Side-chain changes in a nanobody designed against dihydroneopterin aldolase

The starting design was a nanobody (VHH) of 124 residues, directed at a bacterial dihydroneopterin aldolase, an enzyme of folate synthesis. All structures and binding outcomes here came from computational prediction, and none was measured in the lab.

Target sequence: MIEFDINGIKLYGFHGLYERERELGQFFKIDISYIMKKGKPYPDYTEVIKTATDVFLEHKYHYLEDVADALCDKILSLFHVESVKIRVTKLHPPLNIDVENVSCTVEKRK

Starting nanobody: QVQLVESGGGLVQTGDSLRLSCAASGRTSSINIMGWFRQAPGKERELVAAIPWSGGSAYYADFAKGRFTISRDNAKNMLYLRMSSLKPEDTAVYYCAALETYGAINLESYYDYWGQGTQVTVSS

The two are predicted to dock like this:
Amino acid sequence: MIEFDINGIKLYGFHGLYERERELGQFFKIDISYIMKKGKPYPDYTEVIKTATDVFLEHKYHYLEDVADALCDKILSLFHVESVKIRVTKLHPPLNIDVENVSCTVEKRK
Amino acid sequence: QVQLVESGGGLVQTGDSLRLSCAASGRTSSINIMGWFRQAPGKERELVAAIPWSGGSAYYADFAKGRFTISRDNAKNMLYLRMSSLKPEDTAVYYCAALETYGAINLESYYDYWGQGTQVTVSS
Repeated sequence: MIEFDINGIKLYGFHGLYERERELGQFFKIDISYIMKKGKPYPDYTEVIKTATDVFLEHKYHYLEDVADALCDKILSLFHVESVKIRVTKLHPPLNIDVENVSCTVEKRK
Repeated sequence: QVQLVESGGGLVQTGDSLRLSCAASGRTSSINIMGWFRQAPGKERELVAAIPWSGGSAYYADFAKGRFTISRDNAKNMLYLRMSSLKPEDTAVYYCAALETYGAINLESYYDYWGQGTQVTVSS
């Protein structure tokens, strides 16, 4: 089993349940982990990053779960991987409580 | 179509503070994110801090948190980096950069415009 990790992609995005999140935006982090398929060419990780960035910016989602879900689906469809795990983090969530960040992790397999 | 000019670098001592400035001109209404990068001798450029041009919170690299402050003055088209508690490890050329489209803010290849850089040297 070969696992490949791409950690710490930083993006500015407009996802969130609150209207101000979708209007003003905030910083996010994306972490990607995938298991390579035996006997297949390894994915070009620079193309994986580009794919994730494009999907992340394509739509405005209300829920982190949907962002992570869309990222998993697109990576599985374009690359020879057995599975992919995506964590999407709001680095400074606009909450009234002292929380460092919030994140959602979605894992999918072919 | 956007020009960026840094200033404010120089030679300082460990523990000093320094403020870098970046003047933006041209089609500045097209900018969405501005950032500061730095490049130490023999190393790759790394993000120091980034700020959305129209609002929102700034992002800081781990080494900058608590010591550096990024800010902007949209009326003057100026970006600033106030650096405090400077260490010899902060010695680098500091670059102002602008991103017209949203993309990965910590990857230099996504930035559309760059200044020529300003040298900061921190002596022990």

Residues are numbered sequentially along each chain, not by an antibody scheme. In the starting model, the nanobody's CDR3 lay along a target strand. Its I105 formed a backbone-to-backbone hydrogen bond with target K10 and touched F27, while its N106 hydrogen-bonded to the backbone of target G8 and K10. Also in CDR3, Y102 rested against target Y12, F14 and L57, and Y110 against helix residue T53. I33 of CDR1 and P52 of CDR2 covered the target's Y12 and F27 rings. Y59 of CDR2 hydrogen-bonded to target K10 and lay against K10, F27 and L91.

Each mutant was compared with the reference, meaning the best design up to that point. All changes were made in the nanobody.

Y59F/L107S was a poorer predicted binder than the starting design. The changes removed the hydroxyl of Y59, which had been bonded to target K10, and put a small polar residue in place of a CDR3 leucine that grazed target I49. The mutant could not be placed reliably on the target, and this result alone did not separate the two changes.

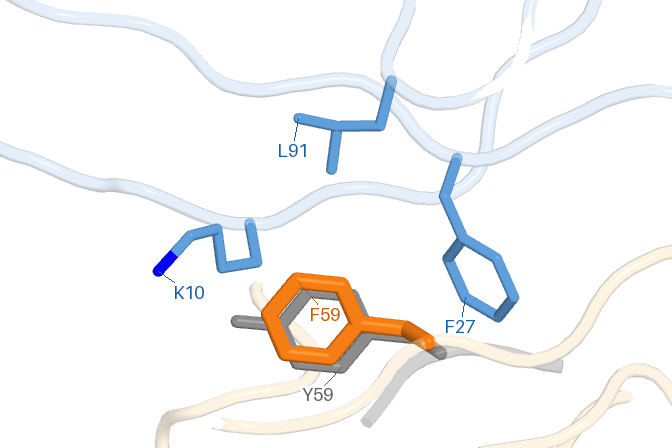
Y59F beside target K10, F27 and L91, with the old side chain in gray, the new one in orange and target residues in blue. Dashes in these pictures mark polar contacts in a single prediction; the discussion ignores those that don't recur across predictions.

Y59K/Y102H was predicted to bind worse. Lysine replaced the ring lying on target F27 and L91 and brought a positive charge near target K10, while histidine offered target Y12, F14 and L57 a smaller, more polar ring. Either could have been costly, but the binding mode was too uncertain to tell.

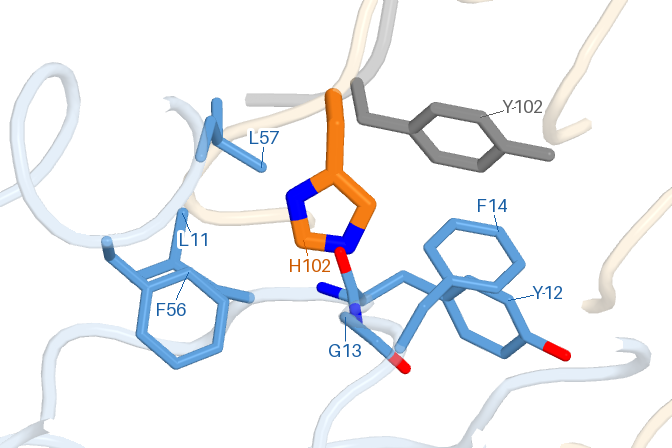
Y102H laid onto the reference pose, near target Y12, F14 and L57.

A58F/N106L was inferior by the score. A58 in CDR2 had only brushed target F27 and H92, and phenylalanine added considerable bulk there. Leucine is about the size of asparagine but lacks the amide that could bond to the backbone of target G8 and K10. No dependable complex emerged, so crowding and lost hydrogen bonds both remained possible causes.

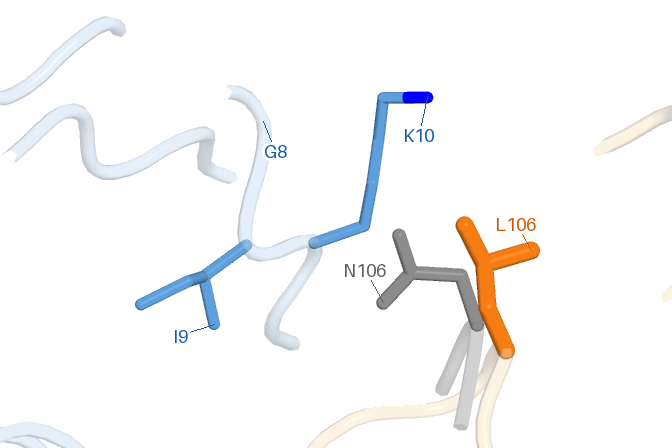
N106L beside target G8, I9 and K10.

Y59F alone was predicted to be neutral, and the starting design remained the reference. Phenylalanine lost the hydrogen bond to target K10 but still lay against K10, F27 and L91, suggesting that the ring mattered more than its hydroxyl. It also pointed to L107S, alone or in combination, as the source of the earlier Y59F/L107S loss.

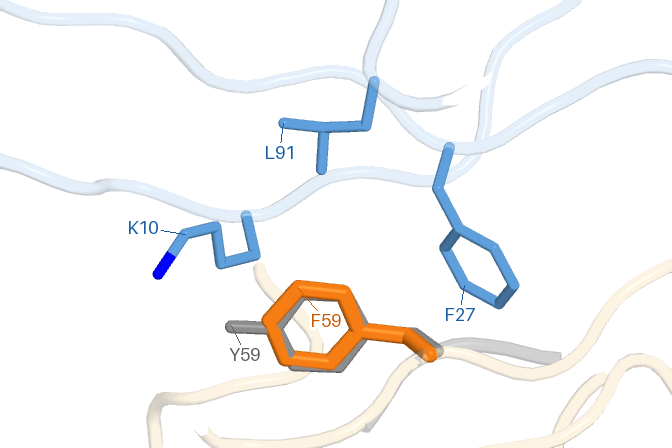
Y59F with target K10, F27 and L91.

T101R was a better predicted binder and became the reference. Neither threonine nor arginine at this CDR3 position made a persistent contact with the target. The change added length and a positive charge, but the contacts did not explain the gain.

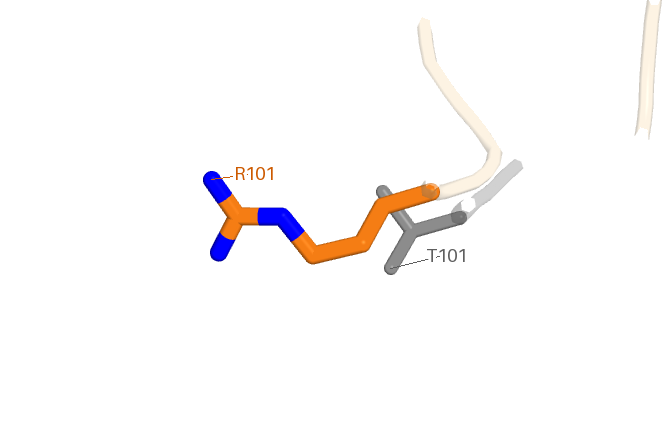
T101R, with no target residue close enough to be drawn.

A58T/A104V was superior by the score, and both changes were carried forward. Threonine 58 skimmed target F27 and H92 much as alanine had. In CDR3, A104 had made only glancing contact with target I9, K10, L11 and T53, whereas valine sat firmly against I9, L11 and T53. A branched hydrophobic side chain plausibly filled this space between strand and helix better, although neither change was tested alone.

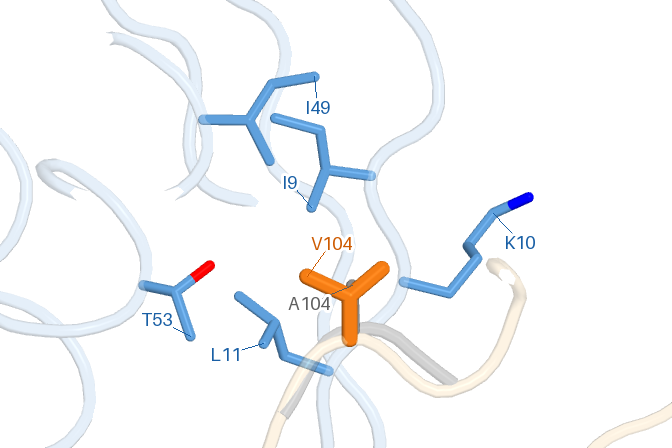
A104V among target I9, K10, L11, I49 and T53.

N106A was predicted to be strongly deleterious, and the model no longer settled on a binding mode. Asparagine had hydrogen-bonded to the backbone of target G8 and K10, which a methyl group cannot do. Since the mutant containing N106L had also fared poorly, the likely requirement was the polar amide and not simply bulk.

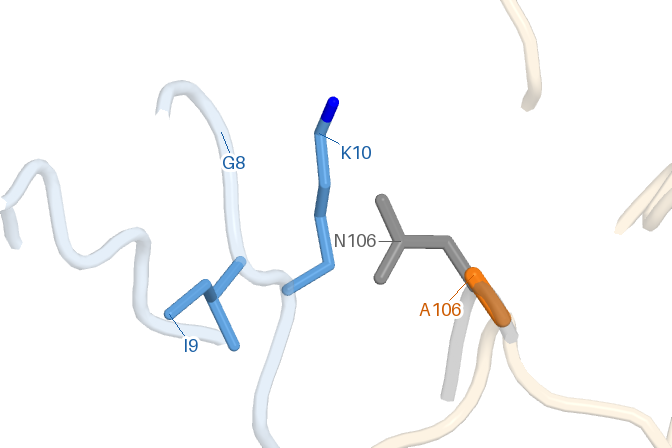
N106A next to target G8, I9 and K10.

G56S/L99K was predicted to bind far better and became the new reference. G56 in CDR2 had no lasting target contact, while serine formed a hydrogen bond to target Y12. Position 99 in CDR3 made no steady contact as either leucine or lysine.

Other parts of CDR3 engaged differently in this mutant. R101 now formed a salt bridge with target D54 and lay against L57, which nanobody Y102 no longer touched. G103 gained a backbone-to-backbone hydrogen bond with target Y12, extending the pairing along the strand. The serine bond may have steadied the complex, or the lysine may have influenced the loop's shape, but the gain could be credited only to the pair.

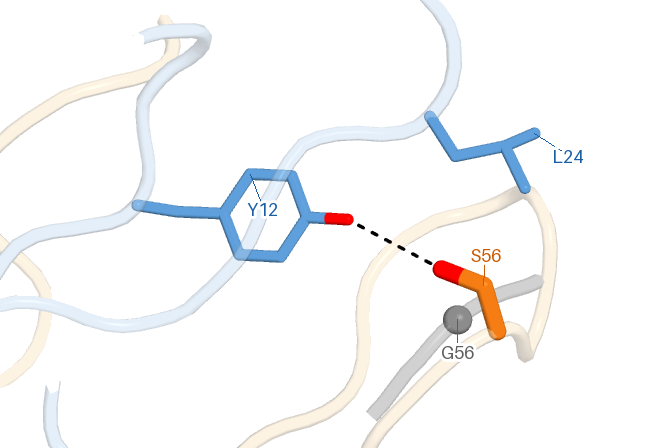
G56S with target Y12 and L24.

Y59H/Y102N was a much poorer predicted binder, with no trustworthy placement on the target. Y59 had covered target K10, F27 and L91, and Y102 had covered Y12 and F14. Both replacements were smaller and more polar, so they probably suited these largely nonpolar surfaces less well, though their separate costs were unknown.

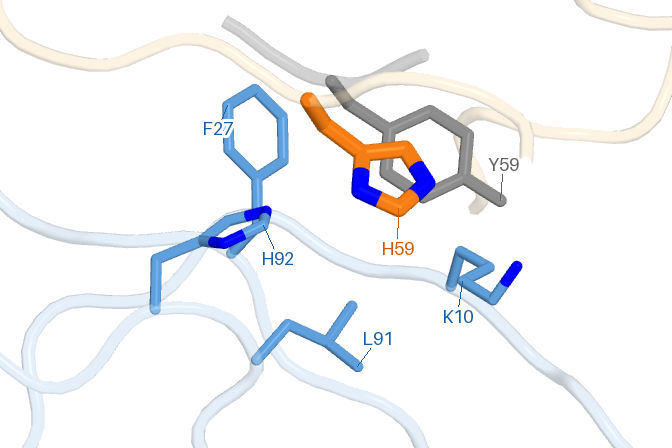
Y59H near target K10, F27, L91 and H92.

E108A/Y110F, both in CDR3, was about level with the reference by the score and was not kept. Position 108 had no regular target contact before or after losing its charge. Y110, which in this reference rested on target I49, became a phenylalanine touching I49, K50 and T53. The wider contact with the helix brought no evident predicted benefit.

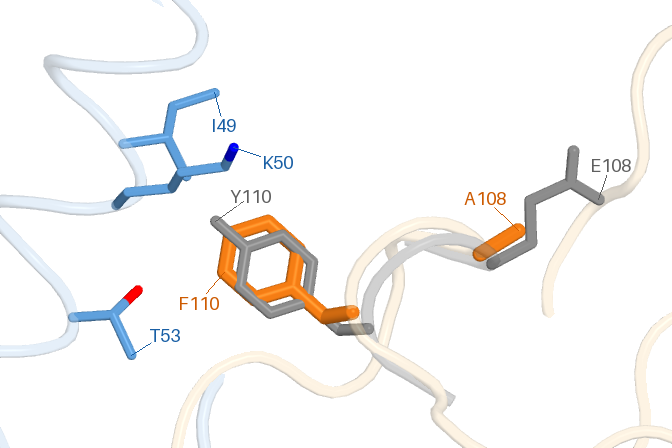
Y110F and E108A, with target I49, K50 and T53.

Y59K/L107V was predicted to bind far worse, and its position on the target was uncertain. Lysine again removed the ring from target F27 and L91 and introduced a like charge near K10. Valine shortened L107, which by now lay against target I49. The loss was consistent with a need for a ring at 59, for leucine's reach at 107, or for both.

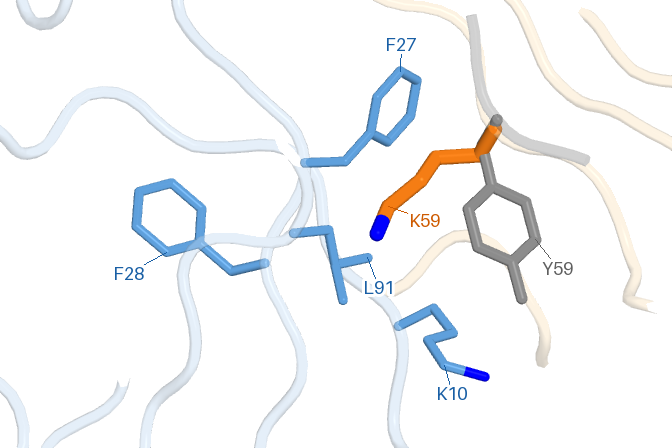
Y59K laid onto the reference pose, near target K10, F27, F28 and L91.

S56Y was markedly inferior by the score. The hydrogen bond from serine to target Y12 disappeared, and tyrosine made only faint contacts with Y12, R20, L24 and G25. Although it also carries a hydroxyl, tyrosine holds it much farther from the backbone. Glycine had been tolerated here, so poorly accommodated bulk may have added to the cost of the lost bond.

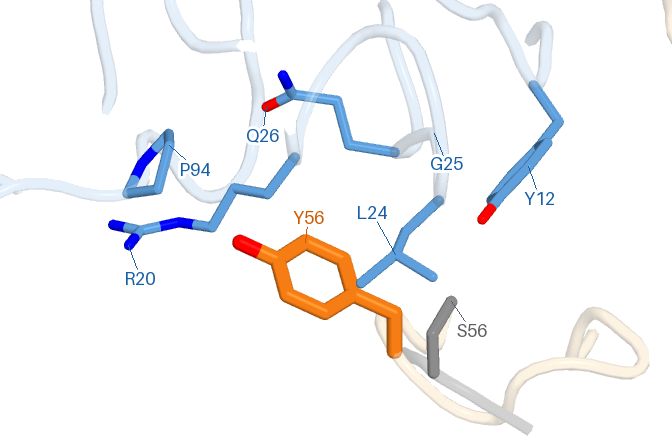
S56Y with target Y12, R20, L24, G25, Q26 and P94.

R101M was predicted to be highly deleterious and gave no convincing complex. Arginine had paired with target D54 and leaned on L57. Methionine keeps a long nonpolar chain but cannot form a salt bridge, which suggested that the charged tip was important in this reference. That fitted the earlier preference for arginine over threonine, although the bridge had not been seen at that stage.

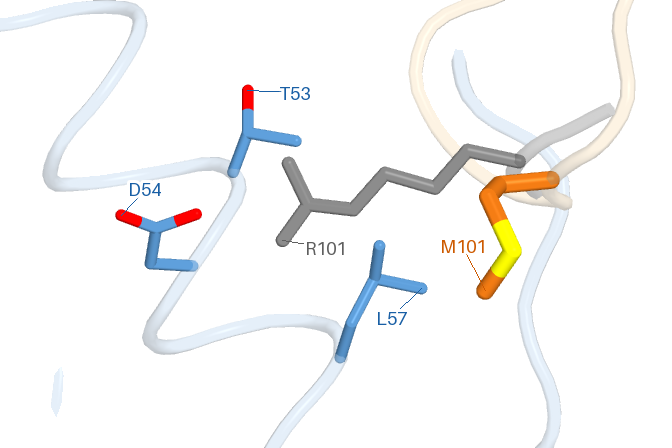
R101M laid onto the reference pose, near target T53, D54 and L57.

Y102V/Y110S was a far poorer predicted binder. Valine still touched target Y12 and F14, but serine lost the contact that Y110 had made with I49. Elsewhere, nanobody R101 parted from target D54 and L57, and V104 from I9, while nanobody A50 gained a contact with F27. Shrinking both aromatic residues appeared to unsettle CDR3 beyond the changed positions, and the new contact did not compensate.

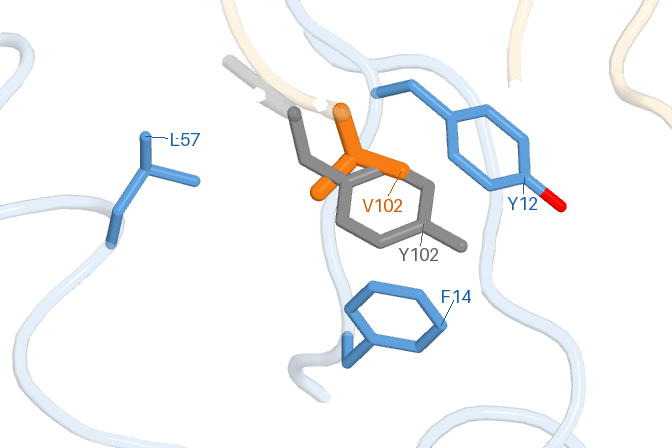
Y102V against target Y12, F14 and L57.

Y102K/V104G was predicted to bind much worse. A flexible, charged lysine replaced the ring on target Y12 and F14. Glycine removed the side chain that had met target I9, L11 and T53, and could also have loosened the loop. Both changes took away hydrophobic surface, but with no well-defined complex the explanation remained tentative.

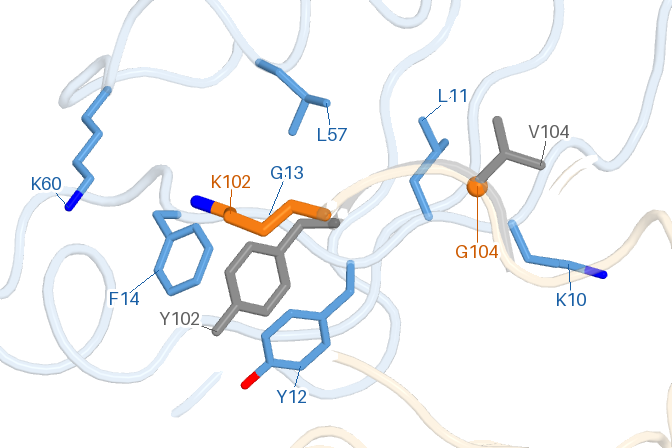
V104G and Y102K laid onto the reference pose, with target residues including L11, Y12, F14 and L57.

Y110F alone was predicted to be neutral and was not carried forward. Phenylalanine kept the contact with target I49 and added T53. In agreement with E108A/Y110F, the hydroxyl seemed dispensable as long as the ring remained.

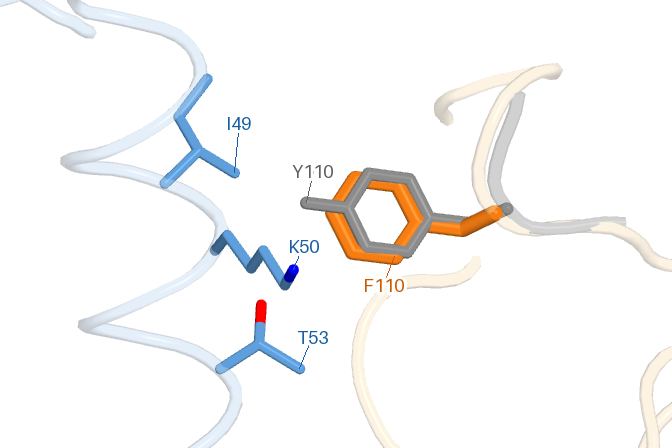
Y110F beside target I49, K50 and T53.

P52Y/Y110T was far inferior by the score and could not be positioned with confidence. The compact proline had sat against target Y12 and F27, where tyrosine might crowd the interface or alter the shape of CDR2. Threonine, like serine before it, removed the ring that reached target I49. Either change could have been responsible.

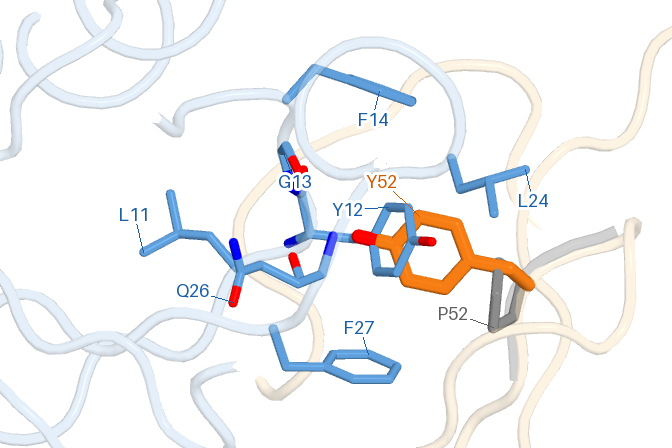
P52Y laid onto the reference pose, with target residues including Y12, F14, L24 and F27.

The best design overall was therefore the reference established by G56S/L99K, which carried G56S/A58T/L99K/T101R/A104V relative to the start. It was predicted to bind far better than the starting design, and its interface was modelled with confidence.

Final nanobody: QVQLVESGGGLVQTGDSLRLSCAASGRTSSINIMGWFRQAPGKERELVAAIPWSGSSTYYADFAKGRFTISRDNAKNMLYLRMSSLKPEDTAVYYCAAKERYGVINLESYYDYWGQGTQVTVSS

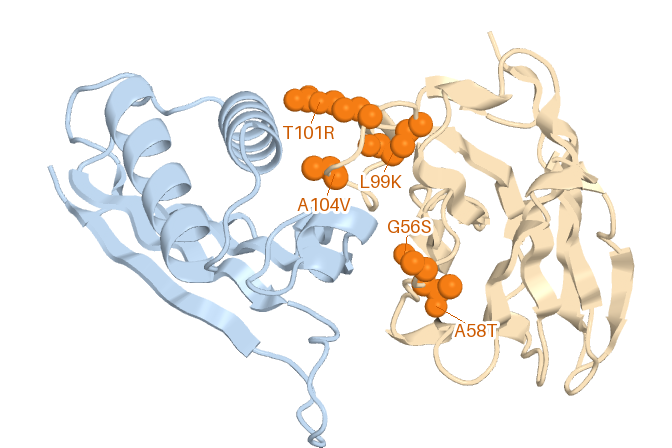
The whole final complex, with the target in pale blue, the nanobody in pale orange and the side chains that differ from the start as orange spheres.

Taken together, the predictions favored a CDR3 paired with the target strand, through the backbones of nanobody G103 and I105 at target Y12 and K10. They favored asparagine at 106 for the backbone of target G8 and K10, and arginine at 101 for target D54 and L57. At 56, they favored a small hydrogen-bonding serine facing target Y12. Each of these three side chains was supported by a single change that was predicted to be very costly.

Around these polar contacts, the predictions favored close nonpolar cover. This meant an aromatic ring at nanobody 59 for target K10, F27 and L91, and another at 110 for target I49, with tyrosine and phenylalanine doing about equally well at either. On the less direct evidence of paired changes, they also favored valine at 104 for target I9, L11 and T53, tyrosine at 102 for Y12 and F14, proline at 52 for Y12 and F27, and leucine at 107 for I49. T58 and K99 arrived in beneficial pairs, but their own contributions were unresolved. The predictions argued against removing the amide at 106 or the charge at 101, against bulk at 56 and possibly 52, and against exchanging the interface rings for small, polar or charged side chains.